Client: The site I care about has a phenylalanine on one of its strands, near a patch of greasy helical side chains. The protein is an ApeI dehydratase-like domain-containing protein from Bacteroidales.

Target: MIKYLDKMLLENKYYQIKEMKMNQQEGIFRLRLLPDCDIYRGHFPDNPVCPGVCHIETIKECAMRLTGKKLSIVSIKQCRFLAMAAPSICPEVNVTVGVCPVEEGFRVTARISEEAKVYVEFKGLMRV

Starting minibinder: SEEFLKEFLEILKLLAENNPKARKIYKKAKKIFEKGKNPEEISEEMFRLIIKFFFYFFFFNDQ

Here is the predicted structure of the unmutated complex.
Amino acid sequence: MIKYLDKMLLENKYYQIKEMKMNQQEGIFRLRLLPDCDIYRGHFPDNPVCPGVCHIETIKECAMRLTGKKLSIVSIKQCRFLAMAAPSICPEVNVTVGVCPVEEGFRVTARISEEAKVYVEFKGLMRV
Amino acid sequence: SEEFLKEFLEILKLLAENNPKARKIYKKAKKIFEKGKNPEEISEEMFRLIIKFFFYFFFFNDQ
């Protein structure tokens, strides 16, 4: 039973997974960004903007679904925020995650994008 | 909610290792987390700081 994997911090609060395609080492997750999320309350009530830590947590949650394991981020080798994302700008986005097994974890690469526009590029190390 | 704030603080810590602006924000976030006993007060200050960080990070990062 993977009860702890069912307890995501952002899923169904900040984003909702619409589709997912996964193989052994890669996953593509189509997400709907939820404009009513409590994260936006009091700060961007009329014009929500996706916080960068939410991008990184979203990537971790997608990696956990891809690997079927609970993960913790050990290091962030690269994280580029290339464009401003928001539910009003990009109501749906794709998160592409690749994993490569390493000792006690995974090397993770990911992108958050919509069509030709890339919002986030990430490389990091996550441990079981 | 407390687990949520702890996760964001850890992410800020990891970003701070390679980004001076993230380091400044992480230090402020850590002080907010350490000084308050009221979870609601900590949550408000932390969210305000997290949002401020993302405006700075989005518009002034990427060297």

Consultant: That is the target's Phe81, touched by the binder's Phe57 and Phe58. The binder's first helix covers the target's Val53, Ile56 and Ile76, and its third meets Ile39 and His43. Every structure and binding outcome here is computed, not measured.

Client: What do the mutations E3T, F8T and L12W do?

Consultant: The predicted effect is negative. In the first helix, Glu3 only grazes the target's Leu9, but Phe8 covers Val53 and Cys54, and Leu12 also meets Val53. Shrinking one and enlarging the other may spoil that fit, though the design has no reliable pose to inspect.

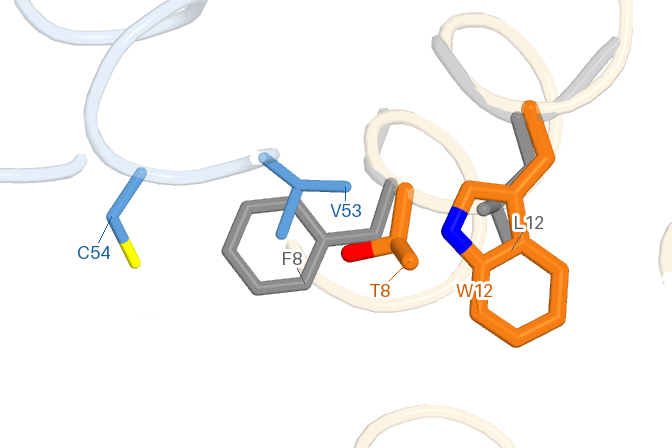
F8T and L12W near the target's Val53 and Cys54, with old side chains gray, new ones orange and target residues blue. Each close-up shows one of several predicted models, with close polar atoms joined by dashes; a bond that most other predictions lack is treated as absent in the text.

Client: What about F4L with F57G?

Consultant: This is a better predicted binder and becomes the current lead. Leu4 keeps the old ring's contacts with the target's Leu10 and Ile39 and adds Leu9, all suitably greasy partners. On the binder's strand, Gly57 gives up Phe81, while Phe58 loses Ala83 and Met84, so contacts explain the gain only partly.

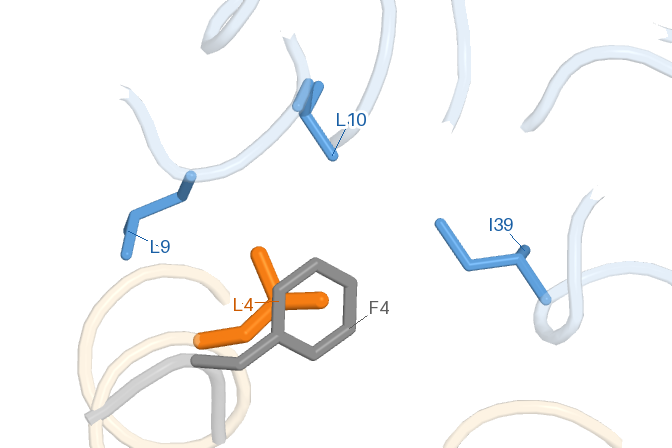
F4L beside the target's Leu9, Leu10 and Ile39.

Client: And E3V, L15G and E44A?

Consultant: The design is predicted to bind far more weakly. Val3 still meets the target's Leu9, and Ala44 loses only glancing contacts with Arg41 and His43. My suspect is Gly15, which abandons leucine's packing against Ile56 and Ile76 and may also loosen the first helix.

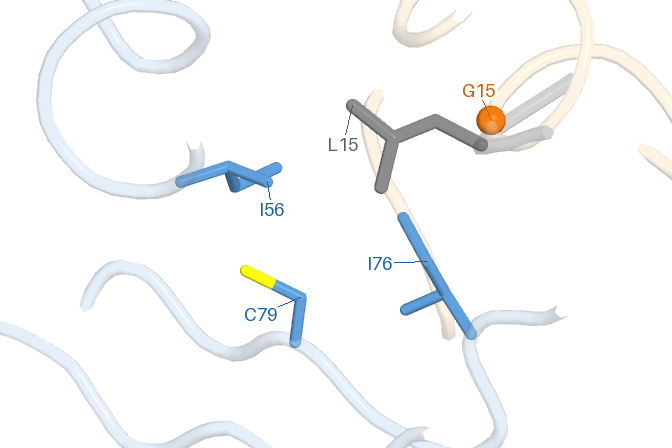
L15G facing the target's Ile56, Ile76 and Cys79.

Client: How do N18L and I51W fare?

Consultant: Predicted binding is essentially unchanged, so neither is kept. Leu18 turns a faint touch on the target's Ile76 into packing against Ile76 and Lys77. In the third helix, Trp51 retains His43 but trades Phe44 and Pro51 for Val49. Gains and losses may cancel.

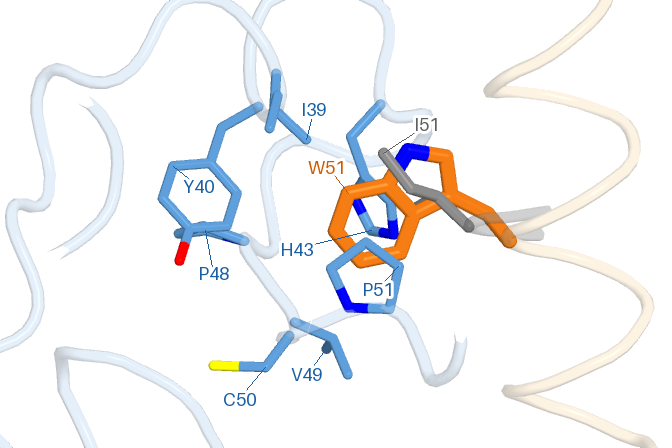
I51W near the target's His43, Val49 and Pro51.

Client: What happens with Y56P and F58D?

Consultant: The predicted effect is neutral, and the current lead stays. Neither the loop's Tyr56 nor the strand's Phe58 holds the target steadily in this lead, so there is probably little to lose. Pro56 only brushes Phe81, Ala83 and Met84, and Asp58 finds no lasting partner.

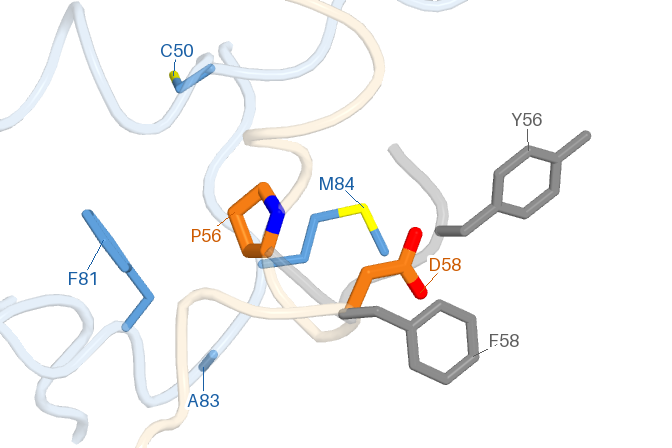
Y56P and F58D near the target's Phe81, Ala83 and Met84, with the old binder laid onto the new pose.

Client: Suppose we combine L4T, F47Y and F54R.

Consultant: That design is predicted to bind more tightly, and all three mutations carry forward. Thr4 barely reaches the target's Leu9 and Leu10, but the binder's Phe8 picks up Leu10 and Ile39. Tyr47 keeps Ile39 and swaps His43 for Asp38, a plausible neighbour for its polar tip. In the loop, Arg54 keeps Val49 and releases Pro51, Gly52 and Phe81, while the binder's Phe55 moves onto Phe81. No single mutation can take the credit.

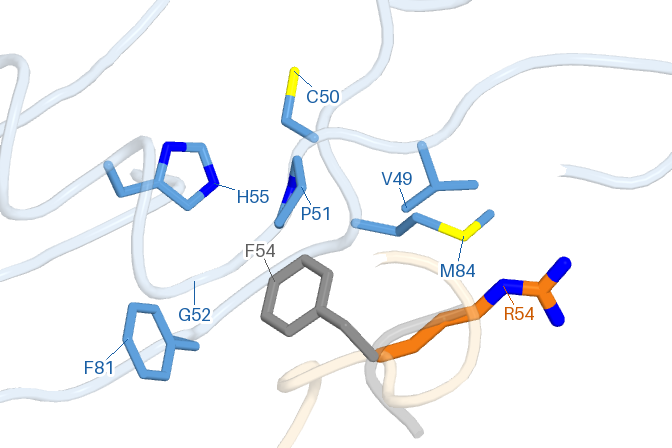
F54R near the target's Val49, Pro51, Gly52 and Phe81.

Client: What of T4L, F8L and Q63D?

Consultant: They make a poorer predicted binder. Leu4 regains the target's Leu9, Leu10 and Ile39, but Leu8 holds only Val53 and Cys54, losing the ring's reach to Leu10 and Ile39. Terminal Asp63 drops a faint contact with Lys77. The smaller side chain at position 8 is a plausible cause.

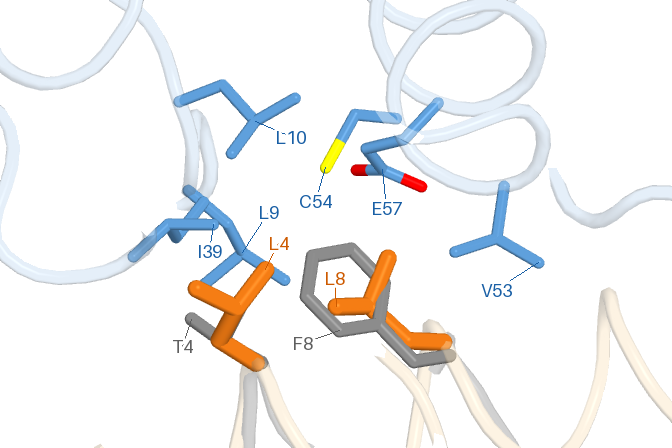
F8L and T4L among the target's Leu9, Leu10, Ile39, Val53 and Cys54.

Client: And R54V, F58D and F59T?

Consultant: Here the predicted effect is negative. Val54 meets the target's Val49 as arginine does. Asp58 keeps the backbone hydrogen bond to Phe81 but loses the ring packing, and Thr59 keeps Arg80 but loses Leu82. Phe58 engages the target in this lead, which may be why F58D is less easily tolerated now.

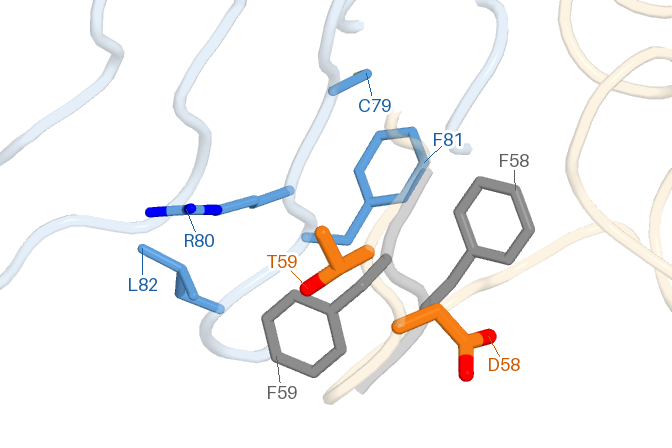
F58D and F59T opposite the target's Arg80, Phe81 and Leu82.

Client: How about F8L, F58E and Q63D?

Consultant: The design is predicted to bind more weakly. Leu8 again lets go of the target's Leu10 and Ile39, and Asp63 of Lys77. Glu58 merely skims Cys79, Arg80 and Phe81, without the backbone bond. Losing aromatic cover at both ends of the interface probably hurts.

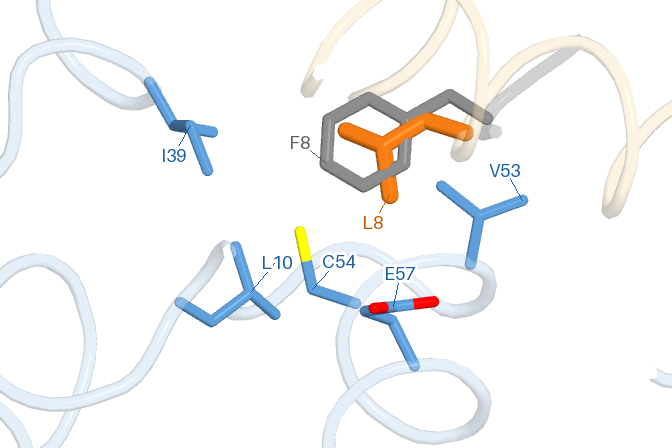
F8L near the target's Leu10, Ile39, Val53 and Cys54.

Client: What follows from F8L, L14Y and G57L?

Consultant: A much poorer predicted binder, with no trustworthy pose. Besides losing the Phe8 ring, it adds bulk where Leu14 fits against the target's Ile73 and Ile76, and where Gly57 now bonds to Phe81 through the backbone. Crowding at either spot is possible but unproven.

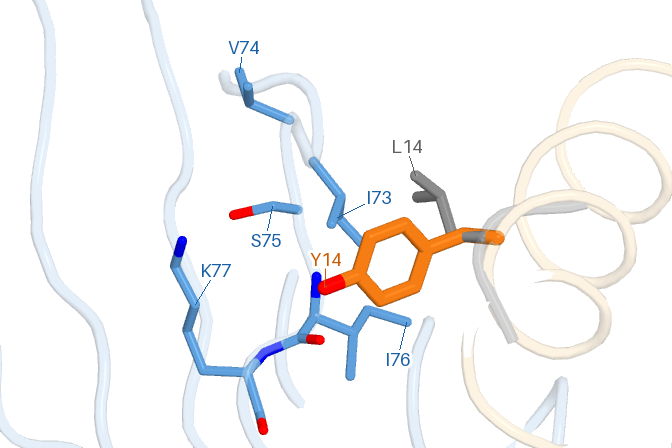
L14Y near the target's Ile73 and Ile76, with the variant laid onto the earlier design's pose.

Client: And E3L, R54K and F60E?

Consultant: The predicted effect is strongly negative, and the placement is too uncertain to read. Glu3 hardly touches the target's Leu9, and lysine preserves the charge of Arg54, which rests on Val49. Phe60, however, packs against Ile76 and pairs its backbone with Cys79. A charge in that greasy spot is my likeliest explanation.

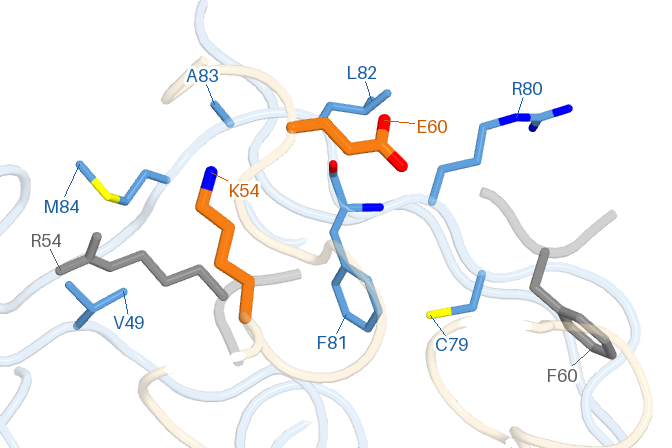
R54K and F60E near the target's Val49 and Cys79, with the variant laid onto the earlier design's pose.

Client: What do Y56F, F58K and F59I give?

Consultant: Weaker predicted binding. None of the new residues holds the target steadily. Position 56 loses a light touch on Phe81, position 58 its packing and backbone bond there, and position 59 both Arg80 and Leu82. Isoleucine is hydrophobic too, so greasiness alone may not suffice.

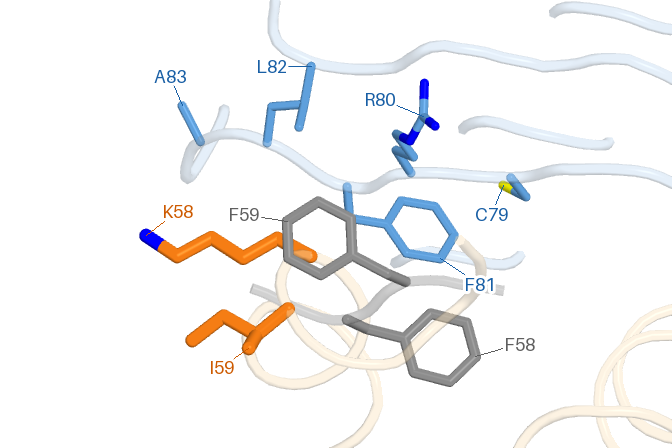
F58K and F59I opposite the target's Arg80, Phe81 and Leu82.

Client: What about Y47L with F55I?

Consultant: This design is predicted to bind much more weakly. In the third helix, Leu47 keeps the target's Ile39 but loses Asp38. In the loop, Ile55 meets Phe44 instead of Phe81. Both mutations remove rings, whose reach and flat faces may matter here.

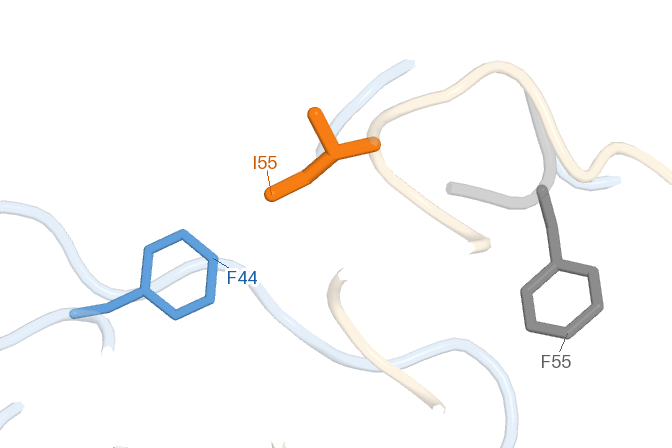
F55I beside the target's Phe44, with the old binder laid onto the new pose.

Client: How do T4L, E10H and E17K do?

Consultant: The predicted effect is positive, making this the current lead. All lie in the first helix. Leu4 settles onto the target's Leu9 and Leu10, and His10 hydrogen-bonds to the backbone of Ile73, where glutamate has no steady partner. Position 17 stays free either way. The binder's Leu14 adds Val74 and its Ile11 adds Ile73, suggesting a snugger helix, though the mutations share the credit.

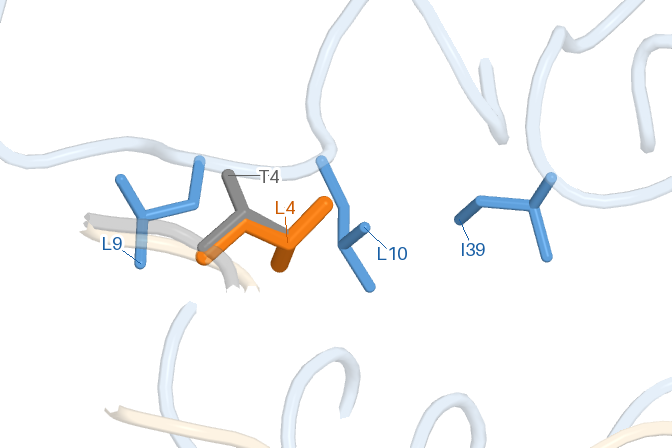
T4L near the target's Leu9, Leu10 and Ile39.

Client: And F59T with D62N?

Consultant: That is a poorer predicted binder. Thr59 again keeps the target's Arg80 but loses Leu82. In the tail, Asn62 retains the backbone bond to Lys77 and adds one to Ile76, but stops packing on Lys77. The binder's Phe60 also slips off Ile76 and Lys77, so lost packing seems to outweigh the new bond.

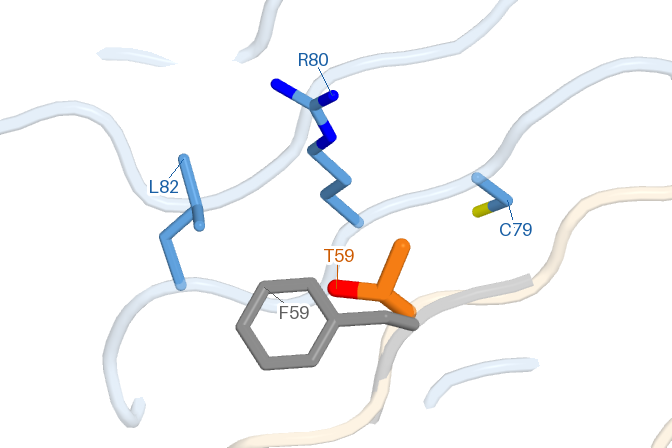
F59T opposite the target's Cys79, Arg80 and Leu82.

Client: What happens with G57W, F58M and N61H?

Consultant: The design is predicted to bind more weakly. Trp57 and Met58 both lose their backbone bonds to the target's Phe81, leaving faint contacts with Cys79, Arg80 and Phe81. His61 drops a slight touch on Lys77 and Gln78. The new side chains may disturb how the strands pair.

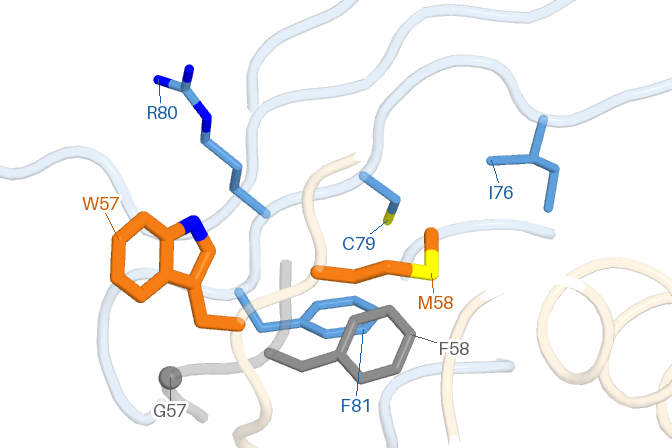
F58M and G57W near the target's Cys79, Arg80 and Phe81, with the old binder laid onto the new pose.

Client: And I50A, Y56D and F59L?

Consultant: The predicted effect is sharply negative. In the third helix, Ala50 scarcely reaches the target's Pro51 and Val53, which isoleucine covers. Asp56 loses Leu82 and Ala83, Leu59 loses Arg80 and Leu82, and the backbone bond from Phe58 to Phe81 disappears. Stripping hydrophobic bulk from several places probably unseats the strand.

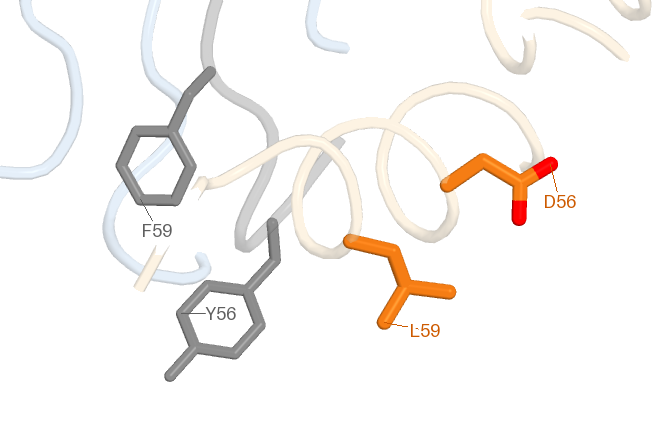
Y56D and F59L, with the old binder laid onto the new pose and no target residue close enough to draw.

Client: Which design is best overall?

Consultant: The one carrying F4L, E10H, E17K, F47Y, F54R and F57G. It is a far better predicted binder than the start, with a confidently modelled interface.

Final design: SEELLKEFLHILKLLAKNNPKARKIYKKAKKIFEKGKNPEEISEEMYRLIIKFRFYGFFFNDQ

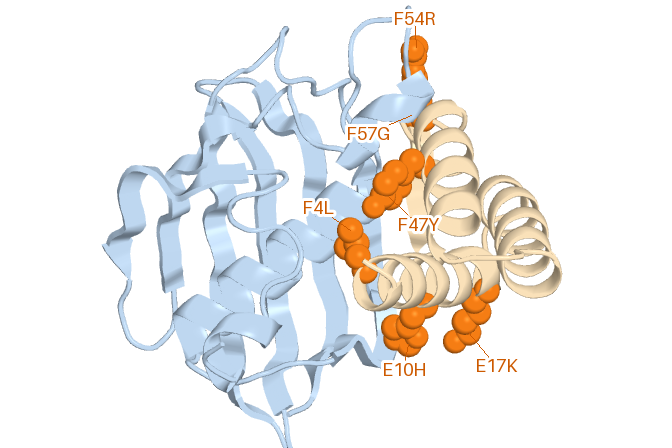
The whole final complex, with the target pale blue, the binder pale orange and side chains that differ from the start as orange spheres.

Client: So what does this target want?

Consultant: The predictions favor a hydrophobic helix face: Phe8 over the target's Ile39, Val53 and Cys54, with the binder's Leu4, Ile11, Leu12, Leu14 and Leu15 spanning the surface from Leu9 to Ile76. At its edge, the binder's Glu7 forms a salt bridge with the target's Lys60, and His10 bonds to Ile73. In the third helix, they favor Tyr47 against the target's Asp38 and Ile39, and Ile50 against Pro51 and Val53.

They also favor backbone pairing with the target's Lys77, Cys79 and Phe81, with glycine at binder position 57 and aromatic rings at 55, 56, 58, 59 and 60. They argue against shrinking the binder's Phe8 or Leu15, replacing Phe59, or putting charges where those rings pack. Since the mutations always come in groups, each preference remains an inference.